Tuning a nanobody against a YegP family protein

The target is a YegP family protein from a Flavobacteriales bacterium: MSTFELFRDTNNDLCFQLKTASGKVLLTSEGFESKAEAEEAIERAVSLAPEARSYERSRSEEGHGFTLQSYDGEIVATGELFATTGERDKAIEAVKDNAEEAEVVGYDR

The starting nanobody, numbered sequentially along its chain, is: QVQLVESGGGLVQAEGSLRLSCLVSGDAVSKRMMGWYRQAPGKQREFVARIISDGKTNYADSVRGRFTISKDNSKKTLYLQMGSLQPEDTAVYYCRLQTFDGYWGQGTQVTVSS

Folding the sequences together gives this model.
């Protein structure tokens, strides 16, 4: 089963990741000060994920990426970087497929 | 701290209907996204339906069009209306509060006979 998983980044900020059942990371959030803020952000991600207009595609020197954004442009979470637009677009479809069923889980540290 | 109590399961004939209820302590029904999951004998637990705090819903493909998730904030209750039931819907159905602390109900058995 896919998951929205809580973790702490290198700055000790609370973040969430959307992961597939095999553990592949699809989305990573920015840092939050509390679990409640992270949970609210997960709910926004679940609401936005089905909508094609929620995805902003990008290109940089590091590759092809995307963000999941609210309709006013606030970034909720960021996808991985890919060598091709095809791989990036498949990752967007994986977000749509996995966010629907994902179980919200805490970290074990 | 938050308690979840499922009810409404039972034995039903194919093509029949059941309504599951999940009574939730506190105000979590109004403030948090919630869902139903099920586990058939010998299988992994699977997603059935989700409702977010504003009322938007999602369904697994296997139940879309047959099942309806809903909630009543004043009664602190999550519902699953199950229609057109088939033998493959036989499972223990679990209510879940979608928070990092991870709350499951005890489950309620649904058995669909041919």
């Amino acid at each position: 089963m896919s998951t929205f998983e809580l973790f702490r980044d290198t700055n000790n900020d609370l973040c969430f990741q959307l992961k597939t059942a095999s553990g592949k990371v699809l989305l990573t959030s920015e840092g939050f000060e509390s679990k409640a803020e992270a949970e609210e952000a997960i709910e926004r991600a679940v609401s936005l994920a089905p909508e094609a207009r929620s995805y902003e595609r990008s290109r940089s020197e590091e590759g092809h990426g995307f963000t999941l954004q609210s309709y006013d442009g606030e970034i909720v979470a960021t996808g991985e970087l890919f060598a091709t637009t095809g791989e990036r677009d498949k990752a967007i479809e994986a977000v749509k497929d996995n966010a629907e069923e994902a179980e919200v889980v805490g970290y074990d540290r | 701290q938050v308690q979840l109590v499922e009810s409404g399961g039972g034995l039903v004939q194919a093509e029949g209907s059941l309504r599951l209820s999940c009574l939730v302590s506190g105000d979590a029904v109004s403030k948090r996204m919630m869902g139903w999951y099920r586990q058939a004998p010998g299988k992994q637990r699977e997603f059935v339906a989700r409702i977010i705090s504003d009322g938007k819903t999602n369904y697994a493909d296997s139940v879309r069009g047959r099942f309806t998730i809903s909630k009543d904030n004043s009664k602190k209750t999550l519902y699953l209306q199950m229609g057109s039931l088939q033998p493959e819907d036989t499972a223990v159905y679990y209510c879940r509060l979608q928070t990092f602390d991870g709350y499951w109900g005890q489950g309620t058995q649904v058995t669909v006979s041919s």

Every structure and binding outcome here is predicted from a modelled interface, not measured.

1. The first mutant combines V29L, R32H and I52L. In the nanobody's CDR1, Val29 makes no steady contact and Arg32 forms a salt bridge with target Glu39; in CDR2, Ile52 rests against target Glu43. The prediction is that these replacements greatly strengthen binding, and the mutant becomes the template for further changes. Leu52 spans Glu43, Val46 and Ser47 on a target helix. Nanobody Met33 also reaches target Glu43, although nanobody Asp54 now sits near that like charge. Since Leu29 has no steady contact and His32 only grazes target Glu39, leucine's broader packing is a plausible cause, but no replacement is tested alone.

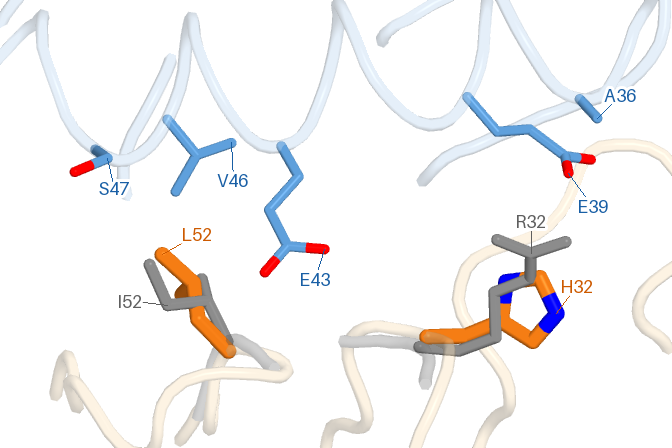
I52L and R32H beside target Glu39, Glu43, Val46 and Ser47, with old side chains gray, new ones orange and target residues blue. Dashes in these pictures mark polar contacts in a single prediction; some don't hold up in repeat predictions, and the text doesn't count them.

2. N58S and Q98I alter CDR2's Asn58, which touches target Glu100, and CDR3's Gln98, which lies against target Val104 and hydrogen-bonds to its backbone. Under this pair, predicted binding is worse. Both new residues keep the packing, but isoleucine cannot supply the side-chain hydrogen bond, a likely cost beside a strand. Contacts with target Met1 and Val46 also disappear.

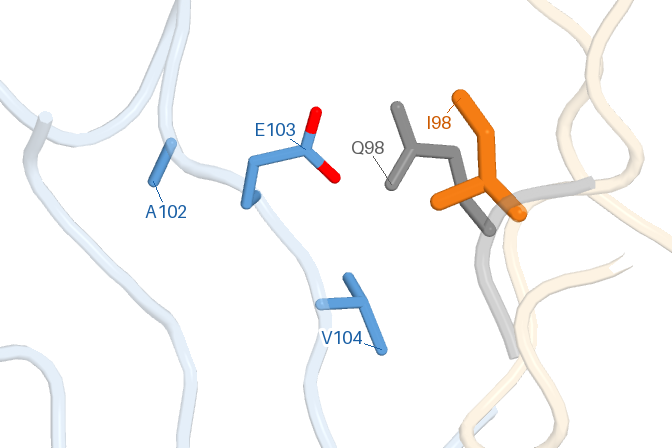
Q98I beside target Ala102, Glu103 and Val104.

3. M33I, L52F and T99S all face the target helix, where Met33 and Leu52 share target Glu43 and Val46, and Thr99 meets target Glu39. In silico, the combination should lower affinity sharply. No reliable binding pose emerges, so poor fit of the branched isoleucine or bulky ring is only a possibility.

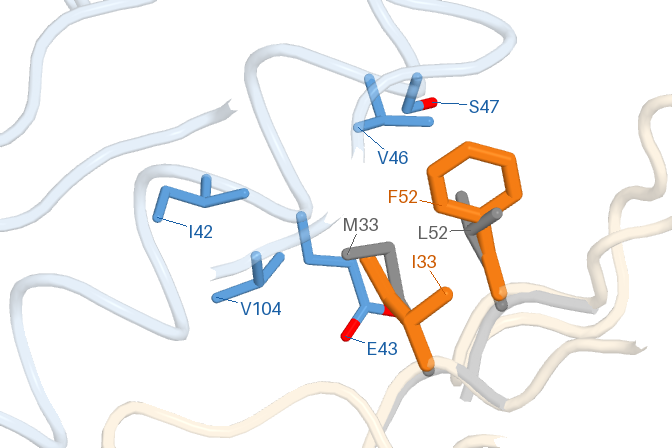
M33I and L52F overlaid on the template's pose, near target Ile42, Glu43, Val46 and Ser47.

4. Next come Y59F and F100L. Tyr59 in CDR2 only brushes target Glu100. Phe100 in CDR3 nestles among target Leu6, Lys35, Ala38, Glu39, Ile42, Val104, Val105 and Gly106, and its backbone hydrogen-bonds to Glu39 and Gly106. In this mutant, modelled recognition is far poorer. Leu100 loses target Ala38, Ile42, Val104 and Val105, along with the Gly106 hydrogen bond. Leucine probably underfills this pocket between helix and strand.

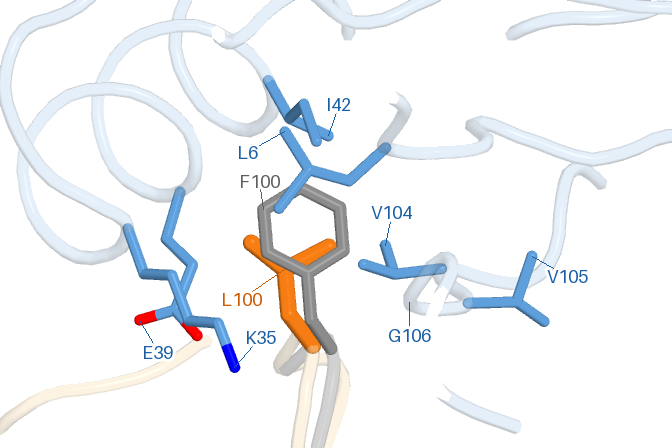
F100L among target Leu6, Lys35, Glu39, Ile42 and Val104.

5. R96I, T99V and F100G all fall in CDR3. Arg96 forms a salt bridge with target Glu103 and bonds to the backbone of target Val104, Thr99 touches target Glu39, and Phe100 fills the pocket. These replacements are expected to weaken binding severely. The complex cannot be modelled with confidence, but removing both the charge and the ring plausibly strips away two anchors.

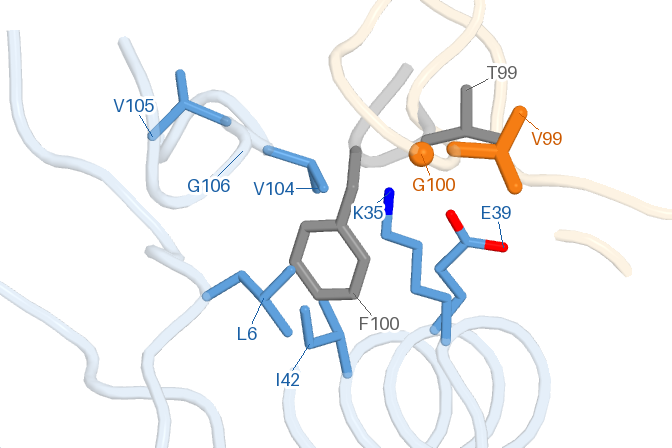
F100G and T99V overlaid on the template's pose, near target Leu6, Lys35, Glu39 and Ile42.

6. N58Y and Q98Y put tyrosines where Asn58 meets target Glu100 and Gln98 bonds to target Val104. With both in place, computed binding is much worse. There is no dependable pose to inspect; the rings may be too large for sites that held smaller polar groups.

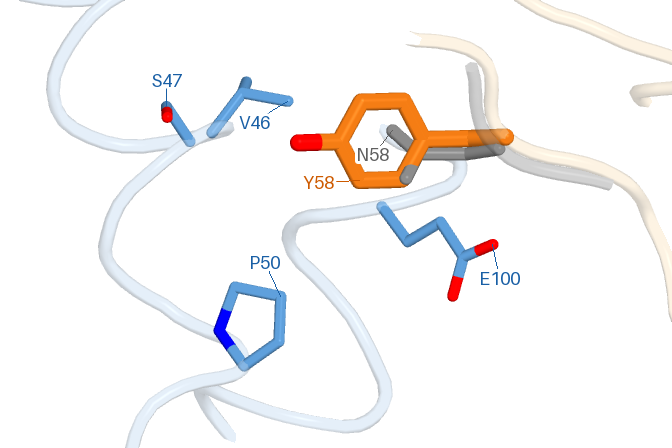
N58Y near target Val46, Ser47, Pro50 and Glu100.

7. Y59R and T99N replace Tyr59, at the fringe of target Glu100, and Thr99, which leans on target Glu39. In silico, the pair should reduce affinity. Arg59 stays peripheral, while Asn99 only skims target Glu39 and Val104. Nanobody Gln98 and Trp104 lose their hydrogen bonds to target Val104 and Glu103, suggesting that asparagine unsettles CDR3 against the strand.

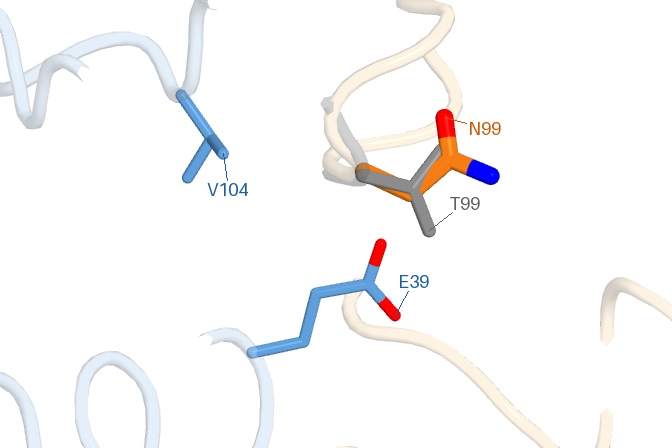
T99N beside target Glu39 and Val104.

8. K31H, L52H and F100I change Lys31, which grazes target Glu43, along with Leu52 on the helix and Phe100 in the pocket. Predicted recognition by this mutant is far poorer. His31 has no steady contact, while His52 keeps the helix packing and adds a hydrogen bond to target Ser47. Nanobody Arg50 trades a bond to target Ala99 for contact with target Val46. Ile100 loses much of the ring's packing and the bond to target Gly106, which probably outweighs any gain.

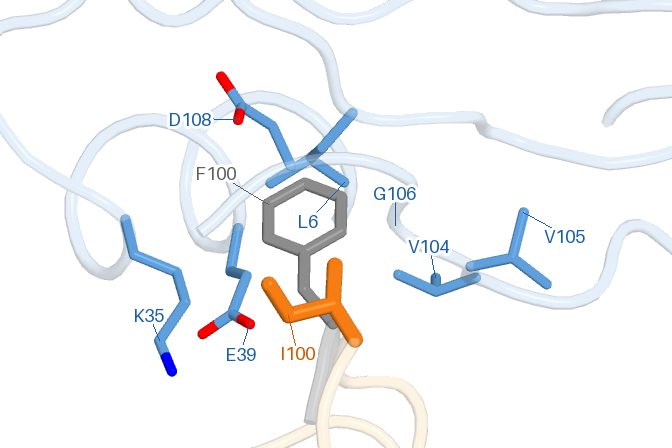
F100I among target Leu6, Lys35, Glu39, Val105 and Gly106.

9. K31L and L52E replace the lysine near target Glu43 and the leucine covering target Glu43, Val46 and Ser47. The expectation is that they greatly weaken binding. No convincing pose is found, but removing a positive charge and adding a negative one beside an acidic helix could cause repulsion.

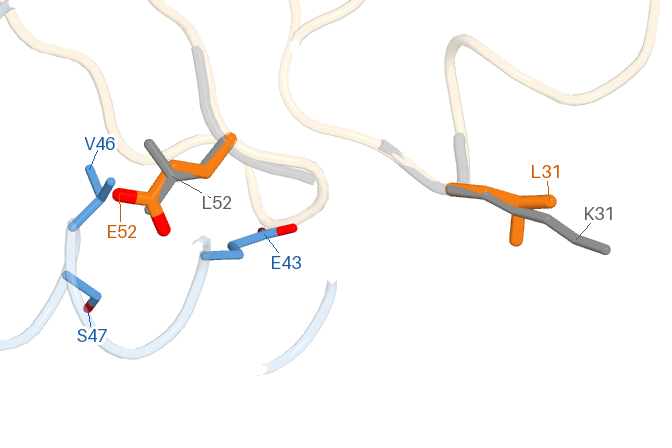
L52E and K31L overlaid on the template's pose, beside target Glu43, Val46 and Ser47.

10. S53Y, Y59S and F100Y alter Ser53, which hydrogen-bonds to target Glu43 through both side chain and backbone, plus the peripheral Tyr59 and the pocket's occupant, Phe100. Under these replacements, modelled binding is far worse. The pose is uncertain, leaving the cause open: Tyr53 may forfeit serine's bond, or the pocket may not accept an added hydroxyl.

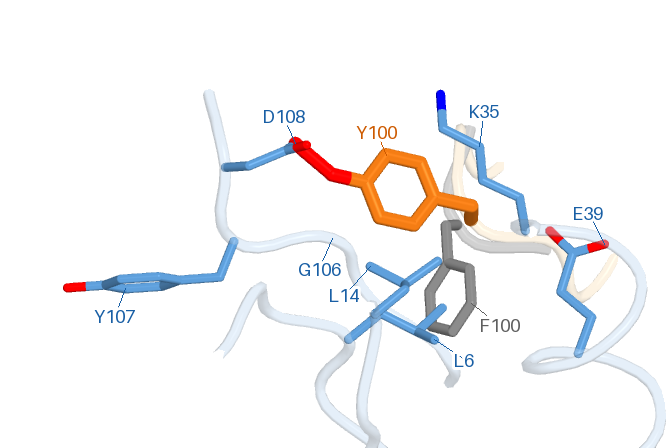
F100Y near target Leu6, Leu14, Lys35, Glu39 and Tyr107.

11. L52I, S53N and F100W change two nanobody neighbors of target Glu43 and the ring in the pocket. In silico, affinity should fall steeply. Ile52 scarcely reaches the helix, and Asn53 touches target Glu43 without either hydrogen bond. Trp100 keeps its backbone bonds but shifts toward target Leu14, Tyr107 and Asp108, leaving Ala38, Ile42, Val104 and Val105. Both loops appear to fit less well, so the larger ring cannot take all the blame.

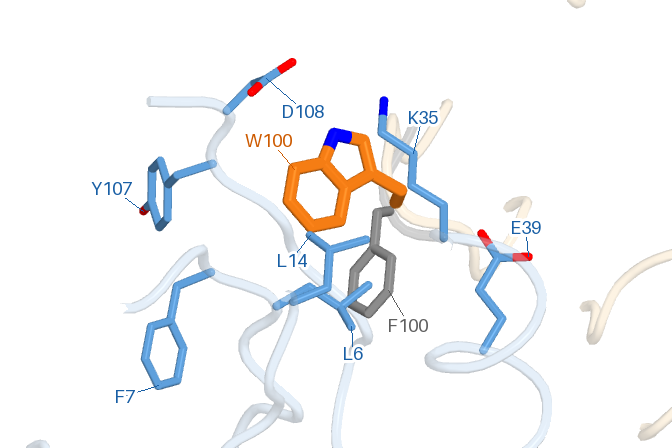
F100W among target Leu6, Leu14, Lys35, Tyr107 and Asp108.

12. K56R, N58Y and F100S replace Lys56, in faint contact with target Ser47 and Glu51, Asn58 beside target Glu100, and the pocket-filling Phe100. In this mutant, computed recognition is much poorer. No trustworthy pose results. Serine would leave the pocket largely empty, and Tyr58 may add crowding.

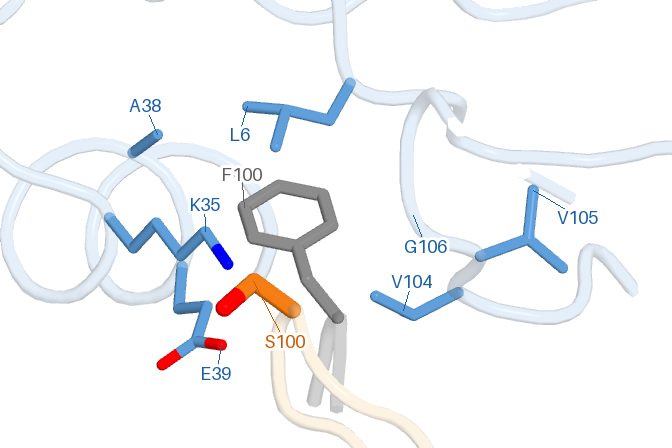
F100S overlaid on the template's pose, among target Leu6, Lys35, Ala38, Glu39 and Val104.

13. S53I, D54P and Y59Q affect Ser53, bonded to target Glu43, Asp54, close to that same acid, and Tyr59, which brushes target Glu100. The prediction is that they weaken binding. Ile53 touches target Glu43 and keeps only the backbone bond, while Pro54 and Gln59 make marginal contact. Relieving the charge repulsion apparently fails to offset the lost hydroxyl or proline's constraint on the loop.

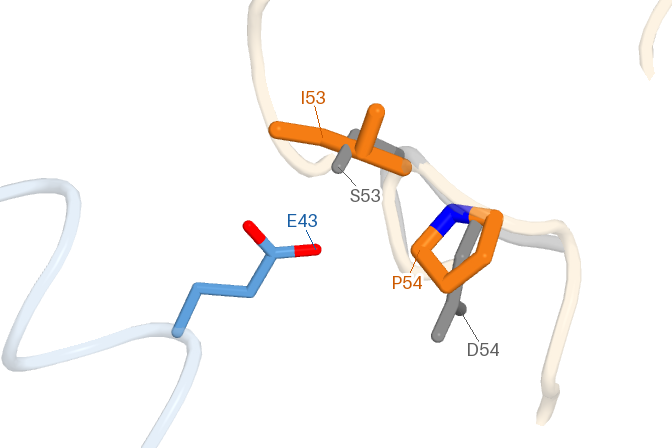
S53I and D54P beside target Glu43.

14. L52F, Q98H and F100L change the nanobody's Leu52 on the helix, Gln98 against target Val104, and Phe100 in the pocket. Under this combination, predicted binding is far worse. Without a reliable pose, contacts cannot explain the drop, though L52F and F100L each appear in an earlier poor performer.

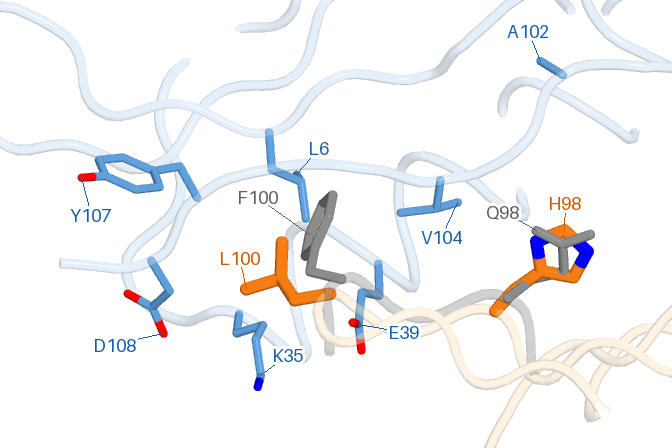
F100L and Q98H near target Leu6, Lys35, Glu39, Ala102 and Val104.

15. N58S and Y59R replace Asn58, which rests on target Glu100, and Tyr59, which just reaches it. In silico, the pair should raise affinity, and this mutant becomes the template. Ser58 adds a hydrogen bond to target Glu100, while Arg59 remains peripheral. In the nanobody framework, Tyr37 gains bonds to the backbone of target Glu101 and Ala102, and Arg64 loses its salt bridge with target Glu100. The new bonds probably outweigh that loss. In hindsight, Q98I and T99N look like the liabilities in mutants 2 and 7: a useful replacement can hide behind a harmful partner.

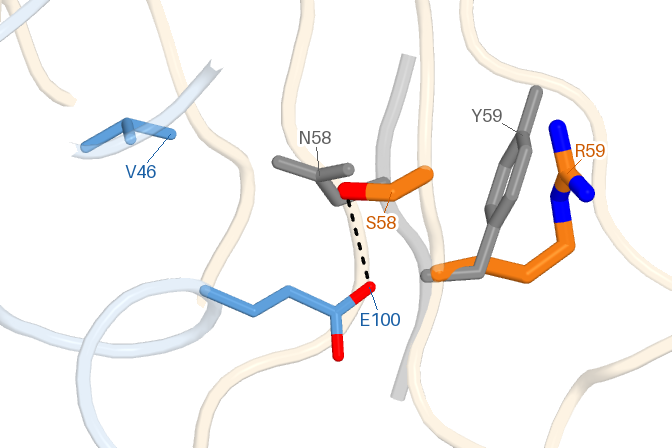
N58S and Y59R near target Val46 and Glu100.

16. S58D and F100L alter the new template's Ser58, bonded to target Glu100, and its Phe100 in the pocket. Modelled recognition by this mutant is far poorer, so the template stands. No pose is convincing; aspartate probably repels target Glu100, while leucine again seems too small.

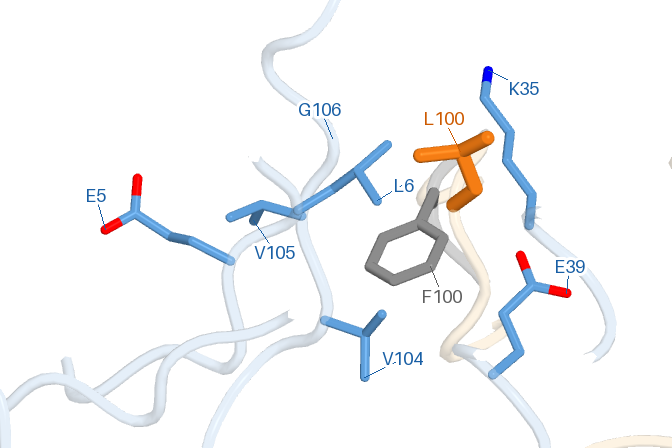
F100L overlaid on the template's pose, among target Leu6, Lys35, Glu39 and Val104.

The best design is mutant 15, which carries V29L, R32H, I52L, N58S and Y59R and is predicted, with a confidently modelled interface, to bind far better than the starting nanobody: QVQLVESGGGLVQAEGSLRLSCLVSGDALSKHMMGWYRQAPGKQREFVARILSDGKTSRADSVRGRFTISKDNSKKTLYLQMGSLQPEDTAVYYCRLQTFDGYWGQGTQVTVSS

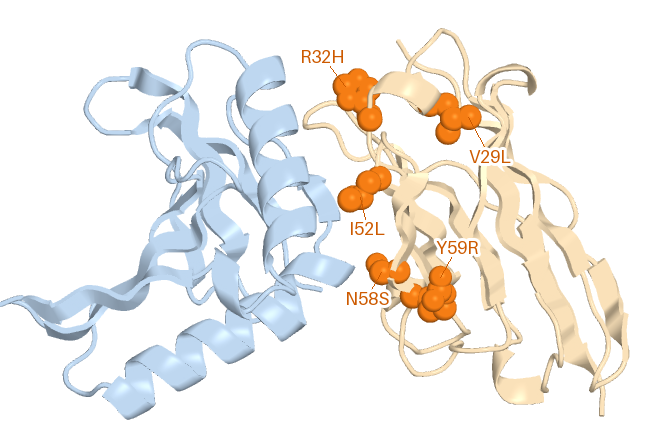
The final complex, with the target pale blue, the nanobody pale orange and side chains that differ from the start as orange spheres.

Against this target, the predictions favor phenylalanine at nanobody position 100, seated between helix and strand. Every mutant replacing it fares far worse, though each carries other changes too. Along the target helix, they favor hydrophobic Met33 and Leu52 for packing, Ser53 to hydrogen-bond with target Glu43, and Thr99 against target Glu39.

The target's stretch from Glu100 to Val104 appears to want polar partners: a small hydroxyl at nanobody position 58, Tyr37, Arg50 and Gln98 to bond with the target backbone, and Arg96 to pair with target Glu103. The predictions argue against new acids at nanobody positions 52 and 58, bulky rings at 52, 53, 58 and 98, and trading a hydrogen bond for packing alone.